Researcher: The target is a putative carboxymethylenebutenolidase from Synechocystis sp.: MTVDIKTTLVTIPNQNLQIAGYLAEPVAVGQYPVVIVIQEIFGVNSHIRDVTERVAKEGYVAIAPAIYQRQAPGFEEGYTPEGIEAGRKLKDQTSSAEILSDLEATIAYAQTLPNVKPEEVGLIGFCFGGWIVYLGASLPTVKATASFYGAGIPHWAPGTAEPPITYTDKIQGTLYAFFGLEDTSIPMADTEQIEQALTKYQVNHKIFRYPGADHGFFCDQRASYNAEAAADAWQKVKQLFQTELK

The starting antibody Fv, with heavy (HC) and light (LC) chains each numbered sequentially, is: VH: QVQLVQSGAEVKKPGSSVKVSCKASGGTFSDYTINWVRQAPGQGLEWMGGIIPIFGTANYAQKFQGRVTITADKSTSTAYMELSSLRSEDTAVYYCARDKYDIWSGYEGMDVWGQGTTVTVSS VL: QSVLTQPPSASGTPGQRVTISCSGSSSNIGSDTVNWYQQLPGTAPKLLIYDNNQRPSGVPDRFSGSKSGTSASLAISGLQSEDEADYYCAAWDDSLSGVVFGGGIKLTVL

Predicted structure:
Amino acid sequence: MTVDIKTTLVTIPNQNLQIAGYLAEPVAVGQYPVVIVIQEIFGVNSHIRDVTERVAKEGYVAIAPAIYQRQAPGFEEGYTPEGIEAGRKLKDQTSSAEILSDLEATIAYAQTLPNVKPEEVGLIGFCFGGWIVYLGASLPTVKATASFYGAGIPHWAPGTAEPPITYTDKIQGTLYAFFGLEDTSIPMADTEQIEQALTKYQVNHKIFRYPGADHGFFCDQRASYNAEAAADAWQKVKQLFQTELK
Amino acid sequence: QVQLVQSGAEVKKPGSSVKVSCKASGGTFSDYTINWVRQAPGQGLEWMGGIIPIFGTANYAQKFQGRVTITADKSTSTAYMELSSLRSEDTAVYYCARDKYDIWSGYEGMDVWGQGTTVTVSS
Amino acid sequence: QSVLTQPPSASGTPGQRVTISCSGSSSNIGSDTVNWYQQLPGTAPKLLIYDNNQRPSGVPDRFSGSKSGTSASLAISGLQSEDEADYYCAAWDDSLSGVVFGGGIKLTVL
Repeated sequence: MTVDIKTTLVTIPNQNLQIAGYLAEPVAVGQYPVVIVIQEIFGVNSHIRDVTERVAKEGYVAIAPAIYQRQAPGFEEGYTPEGIEAGRKLKDQTSSAEILSDLEATIAYAQTLPNVKPEEVGLIGFCFGGWIVYLGASLPTVKATASFYGAGIPHWAPGTAEPPITYTDKIQGTLYAFFGLEDTSIPMADTEQIEQALTKYQVNHKIFRYPGADHGFFCDQRASYNAEAAADAWQKVKQLFQTELK
Repeated sequence: QVQLVQSGAEVKKPGSSVKVSCKASGGTFSDYTINWVRQAPGQGLEWMGGIIPIFGTANYAQKFQGRVTITADKSTSTAYMELSSLRSEDTAVYYCARDKYDIWSGYEGMDVWGQGTTVTVSS
Repeated sequence: QSVLTQPPSASGTPGQRVTISCSGSSSNIGSDTVNWYQQLPGTAPKLLIYDNNQRPSGVPDRFSGSKSGTSASLAISGLQSEDEADYYCAAWDDSLSGVVFGGGIKLTVL
């Protein structure tokens, strides 16, 4: 059952940085858990804004921070060769420490909102955002994480940082990871390493693998969209947040 | 081992169109950029455009905008380049080439090239 | 006129080191990686160097690439007669939103 929402462009302070954010929230008076929605390499584009609204319609305060605020304020691209080139360059210029700091700032900002339940934080992210929310799940305030086709979790980080898999022992919340079996950016072995790490450190988790689904299968604005996988994954996300965010 | 196999040579009249196919065998091409590059006799390489099959979007060199259409069919692992309003200057060898463009890991360049398709435009 | 500038020809003798240049701009080589292609007569191009200085499997280590600012170089050490070919640099160009090639350089081995 969905609810009426409103959307607002906001500014999330983090020390000297003013991070642009897309906020979607129920219009009805109440106290709602917060869900942070994390972009792909393309910025907070029409797809990420749509997901932010979908989360809010399920009864959450949803906020999408601009991960590229330091590198390219206002960056937004579509699903084109030039968009991929620009977005990939920006991804490689990010810093894990700055991403974690910006996630903490986003949580702190959300806690200033009068309609947000304190201590009820969820994460959802796609591709690069799937990588980011896995890393962000290590933050102690995060109760639920939905990581979609997060590439490089076992073996990549910008600069000389450690990959997100090395933070698995710090994850206290529940983590659902979603992968397409046709996704060549994420070999089967990577998904197995992730599952082994989550099991080793006794993280409450589920791994969903979708036959016939490719990278970006959740995005209905791309040729890779897989309606069956996307619908199933969305049901799993709703269940995760309903169970873990109260 | 991936190979790109192109359709055969074509002789065309000015004003007509040509559609060249490029089929990947020994693997899939949906996770690559498929580029079209032509070479007129005695001339250098000229990029015409490319398509990323996972996104279903193409881009084109400005010189060919409006005359070229690049498409892909994931079910058959085949890309197509159609060039319309042909003129004698379009006589060339047309190559398809894959570029491993993993949005995550970066480039390996155009590492697999088709054998080329000769298109001759004469009246 | 090509967006990337290469000299039209170069020559060397067997055993020599030859350097082939490629000049671009901030919208291409200055902001993106450079690839190099070798084309033997009558054949399709072959990837020789990618990501400025990486060699694909099967390319000998006597081929090396480098990039500085808006210029790139391909070096061939221990020149051999089979290296006689045309060589093209290539890069993505942000302002043109596409791939650009150099005009090609014909290397002659004397």

Modeller: All structures and binding changes here are computed predictions, not measurements.

Researcher: What does HC Y101T do? The tyrosine, in CDR-H3, rests against target Ile84.

Modeller: Predicted binding is about unchanged. Threonine only grazes Ile84, and neighbouring residues lose contacts while HC Ser30 and Ile54 gain hydrogen bonds. The ring seems dispensable, but the swap isn't kept.

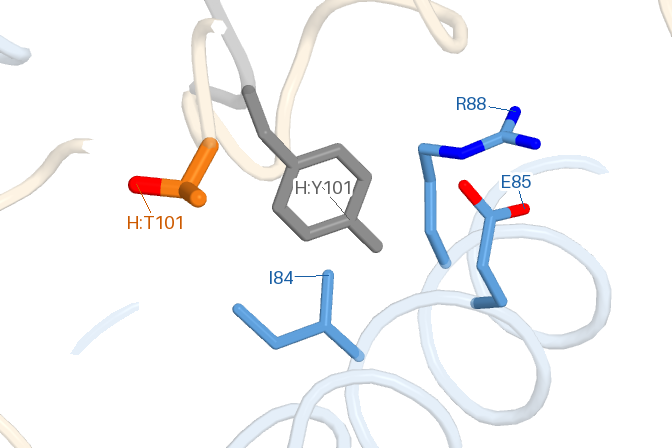
HC Y101T near target Ile84, Glu85 and Arg88, with the old side chain gray, the new one orange and target residues blue. Dashes in these pictures mark polar contacts in a single prediction; the discussion ignores those that don't recur across predictions.

Researcher: And HC I103F + LC V99Y? HC Ile103 touches target Ile84, Cys127 and His215; LC Val99 has no consistent contact.

Modeller: This mutant is less likely to bind, by the model, and is dropped. Its placement on the target is too uncertain to blame either swap.

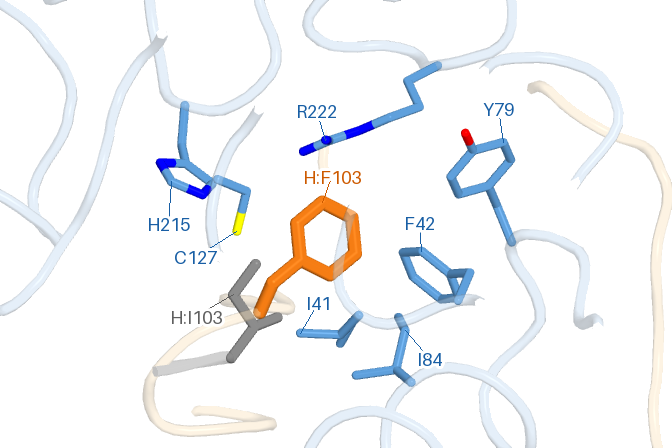
HC I103F with target residues including Ile84, Cys127 and His215.

Researcher: What about HC D31S + I54M + E108S? Only Ile54, in CDR-H2, has a steady partner, target Ser224.

Modeller: It is predicted to bind about as well, so the start remains the parent sequence. Ser31 hydrogen-bonds to target Thr184 and Met54 reaches target His215, but HC Tyr107 leaves target Glu85, perhaps offsetting those additions.

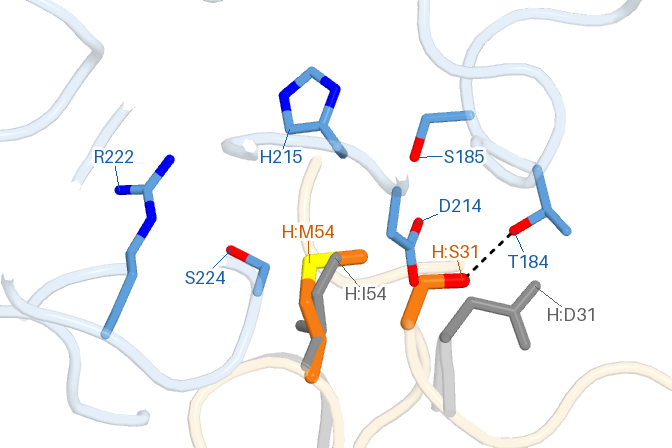
HC D31S + I54M near target Thr184, His215 and Ser224.

Researcher: Take HC T33Y + I103F. Thr33, in CDR-H1, makes no lasting contact, while Ile103 lies against target Ile84, Cys127 and His215.

Modeller: That is a large predicted gain, and it becomes the parent sequence. Tyr33 meets target Pro81, and Phe103 reaches target Ile41 while retaining Cys127 and His215. HC Tyr107 also bonds to Pro81's backbone. The rings plausibly bury more nonpolar surface, though neither earns sole credit, and the earlier loss involving Phe103 suggests context matters.

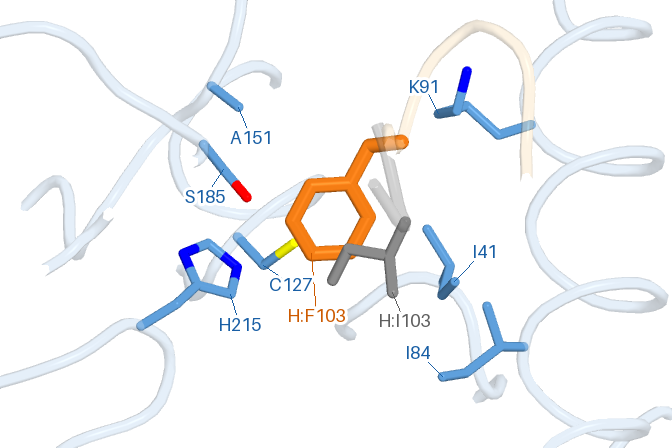
HC I103F among target residues including Ile41, Cys127 and His215.

Researcher: How does HC D31S + Y107W + E108S fare? Asp31 now hydrogen-bonds to target Thr184 and sits near target Asp214. Tyr107 bonds to target Pro81 and Glu85; Glu108 has no regular partner.

Modeller: It is predicted to bind far better, and all three swaps carry forward. Ser31 keeps the Thr184 bond, Trp107 merely brushes target Glu85 and Arg88, and Ser108 stays unengaged. HC Thr28 and Ile54 add contacts. Removing a negative charge beside Asp214 may relieve repulsion. Asp31 wasn't steadily that close in the starting design, which could explain why D31S brought no gain earlier, but no swap is isolated.

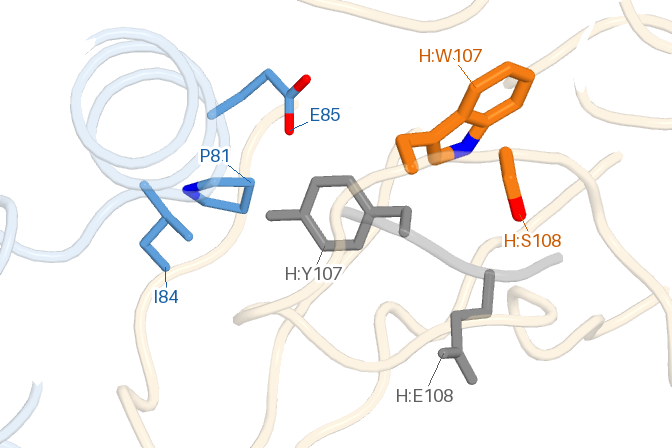
HC Y107W + E108S with target Pro81, Ile84 and Glu85.

Researcher: And HC G27Y + S30T + W107Y? Gly27 has no steady contact, Ser30 hydrogen-bonds to target Asp214, and Trp107 skims target Glu85 and Arg88.

Modeller: The predicted loss is large, so the parent sequence stays. Tyr27 finds no partner, Thr30 keeps the bond, and Tyr107 leans on Glu85. Hydrogen bonds to target Ser224 and Ser185 disappear. Replacing flexible glycine or adding a branched threonine might distort CDR-H1, but the contacts don't settle it.

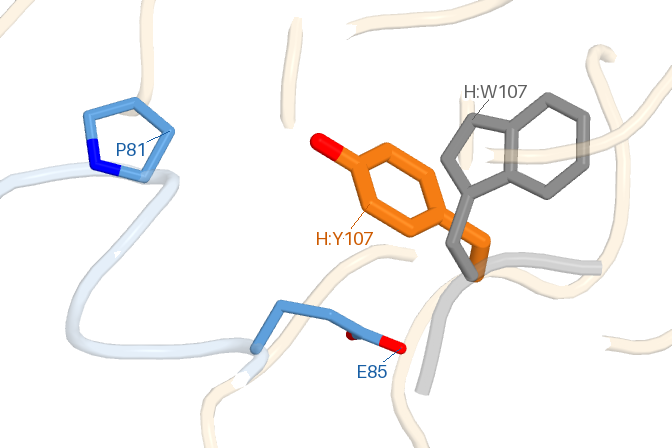
HC W107Y beside target Pro81 and Glu85.

Researcher: What of HC S31N + S105T + W107Y? Ser31 bonds to target Thr184; Ser105 and Trp107 both graze target Arg88.

Modeller: There is no clear predicted change, and nothing is kept. Asn31 bonds to target Thr184 and Ser185, Thr105's backbone bonds to Arg88, and Tyr107 touches only lightly. HC Phe103 loses target Ile41, possibly cancelling the additions.

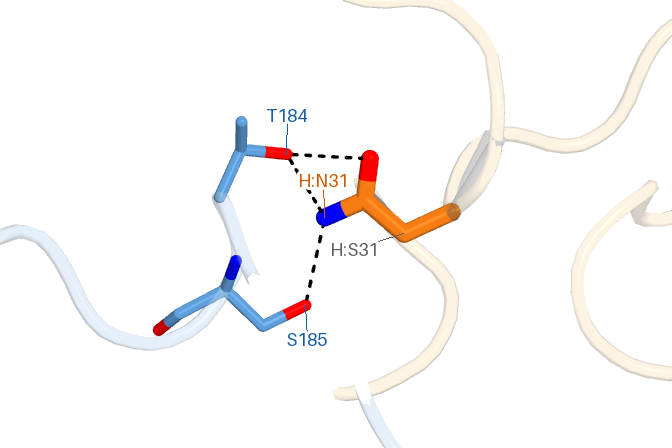
HC S31N beside target Thr184 and Ser185.

Researcher: Suppose it's just HC S31N + W107Y, from those same contacts?

Modeller: Again it is about as likely to bind as the parent sequence, by the model, and isn't adopted. Asn31 makes the same bonds, and S105T appears to matter little. Extra hydrogen bonds often barely repay the cost of displacing water.

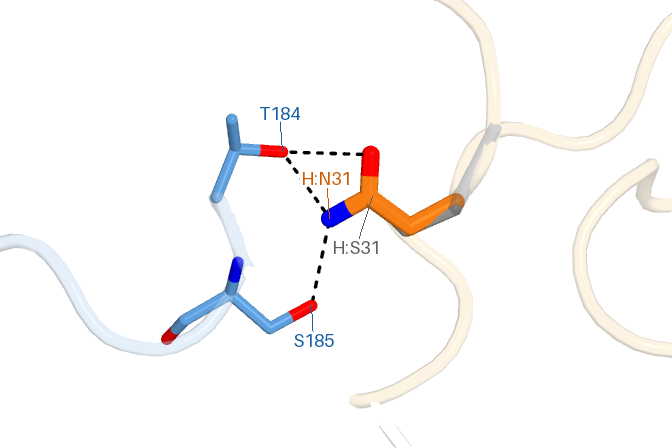
HC S31N with target Thr184 and Ser185.

Researcher: How about HC S30N + W107Y, changing the serine bonded to target Asp214 and the tryptophan skimming target Glu85?

Modeller: It is an equivalent predicted binder, so the parent sequence stands. Asn30 preserves the bond and Tyr107 settles against Glu85. Since Tyr107 keeps being tolerated, the earlier large loss more likely involves G27Y or S30T.

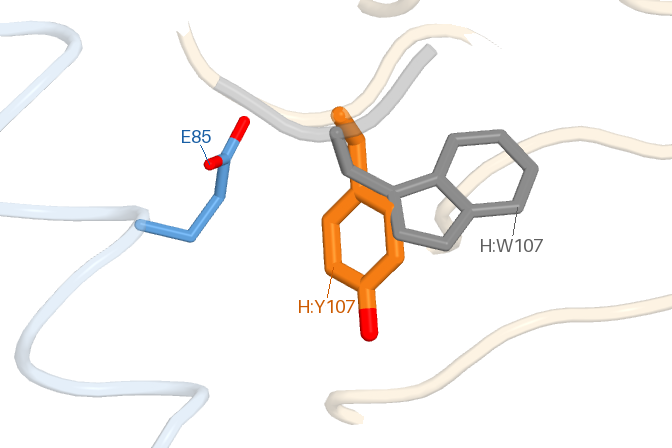
HC W107Y next to target Glu85.

Researcher: And HC W107Y + LC V99Y? Trp107 has those glancing contacts, and Val99 has none that persist.

Modeller: The pair is predicted to stabilize the complex and joins the parent sequence. HC Tyr107 lies against target Pro81 and Glu85 and hydrogen-bonds to Pro81's backbone, while HC Asn59 bonds to target Glu82. LC Tyr99 doesn't engage the target. Because other W107Y mutants bring no gain, it may act indirectly, by positioning CDR-H3.

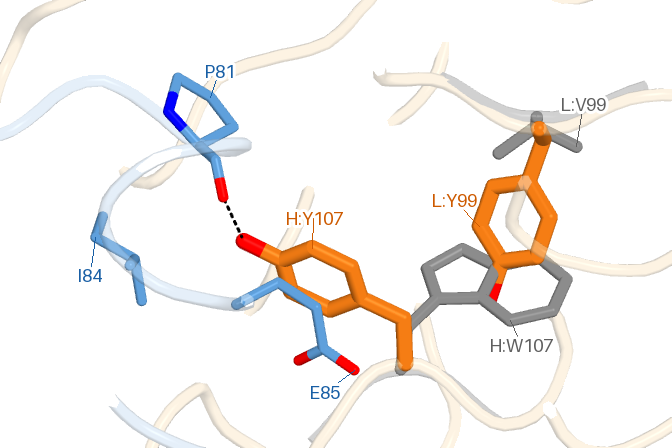
HC W107Y + LC V99Y with target Pro81, Ile84 and Glu85.

Researcher: What happens with HC S30Y alone, at the hydrogen bond to target Asp214?

Modeller: It is predicted to bind worse and is discarded. Tyr30 presses on Asp214 without bonding, HC Ile54 loses a bond to target Ser224, and HC Phe103 leaves target Cys127. A bulky ring probably suits this carboxylate less than a small hydrogen-bond donor.

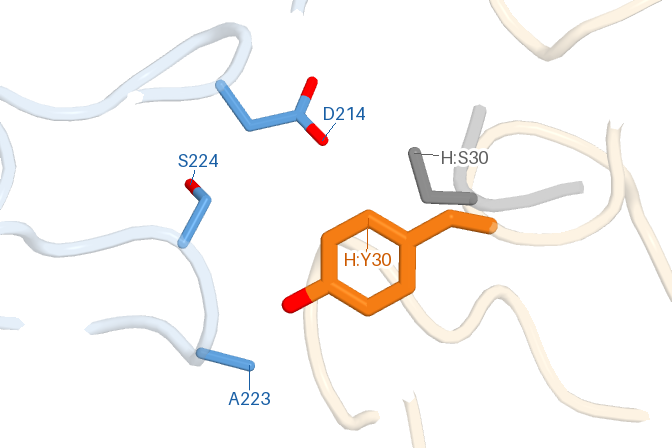
HC S30Y near target Asp214, Ala223 and Ser224.

Researcher: Consider HC S31N + K100R + Y101T. Only Ser31 now holds a contact, with target Thr184.

Modeller: Predicted binding stays level, leaving the parent sequence in place. Asn31 again adds target Ser185 without evident benefit. Arg100 and Thr101 remain unengaged, which may be why they are tolerated.

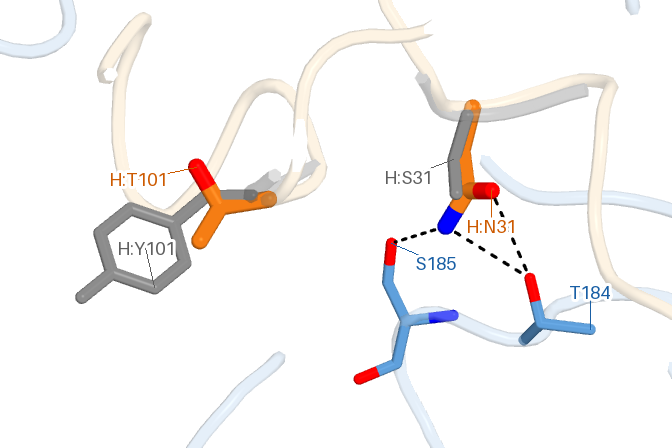
HC S31N + Y101T with target Thr184 and Ser185.

Researcher: And HC T57N + HC Y101T + LC Y99V? Thr57, in CDR-H2, touches target Thr80; neither tyrosine steadily touches the target.

Modeller: This is a poorer predicted binder and isn't kept. Asn57 contacts target Tyr79 and Thr80, and the other two find no partner. HC Tyr107 loses its hold on target Pro81, consistent with a supporting role for LC Tyr99, though T57N could contribute.

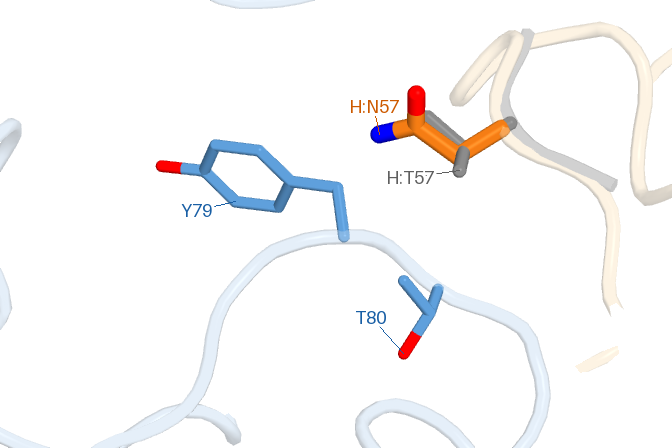
HC T57N beside target Tyr79 and Thr80.

Researcher: What about HC G50A + LC Y99V? Gly50, in CDR-H2, just brushes target Pro81, and Tyr99 lacks a stable contact.

Modeller: It is predicted to destabilize the complex, so the parent sequence stays. Ala50 still only brushes Pro81, and HC Tyr107 again loses that residue. Both mutants restoring LC Val99 share this change, which strengthens the inference without isolating it.

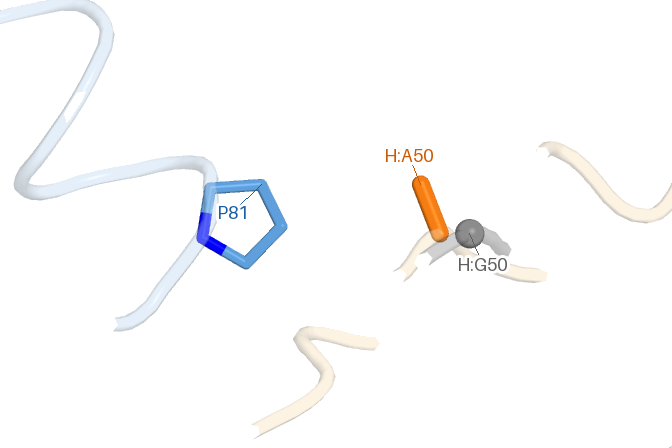
HC G50A beside target Pro81.

Researcher: Which design comes out best overall?

Modeller: The one carrying HC D31S + T33Y + I103F + E108S and LC V99Y, with HC Tyr107 restored. It has a confidently modelled interface and is predicted to bind far better than the start: VH: QVQLVQSGAEVKKPGSSVKVSCKASGGTFSSYYINWVRQAPGQGLEWMGGIIPIFGTANYAQKFQGRVTITADKSTSTAYMELSSLRSEDTAVYYCARDKYDFWSGYSGMDVWGQGTTVTVSS VL: QSVLTQPPSASGTPGQRVTISCSGSSSNIGSDTVNWYQQLPGTAPKLLIYDNNQRPSGVPDRFSGSKSGTSASLAISGLQSEDEADYYCAAWDDSLSGYVFGGGIKLTVL

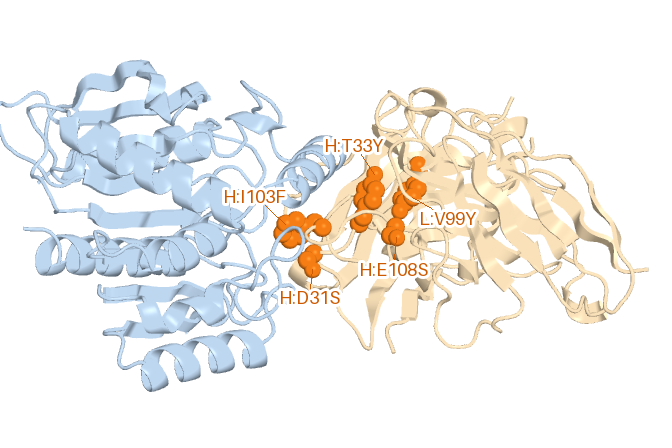
The final complex, with the target pale blue, the binder pale orange and side chains differing from the start as orange spheres.

Researcher: So what does this target want from a binder?

Modeller: The predictions favor an aromatic core: HC Phe103 against target Ile41, Ile84, Cys127 and His215, and HC Tyr33 and Tyr107 around target Pro81, perhaps supported by LC Tyr99. They also favor small, neutral hydrogen-bonding residues at HC positions 30 and 31, facing target Asp214 and Thr184.

Other contacts are never varied, so their importance is untested. HC Trp104 meets target Lys91, Phe128 and Trp156; HC Phe55 meets target Phe42 and Tyr79; and LC Asp32 and Asp94 form salt bridges with target Lys89.

The predictions argue against a bulky ring at HC position 30. Less certainly, they disfavor an acid near target Asp214, HC G27Y + S30T, and returning LC position 99 to valine.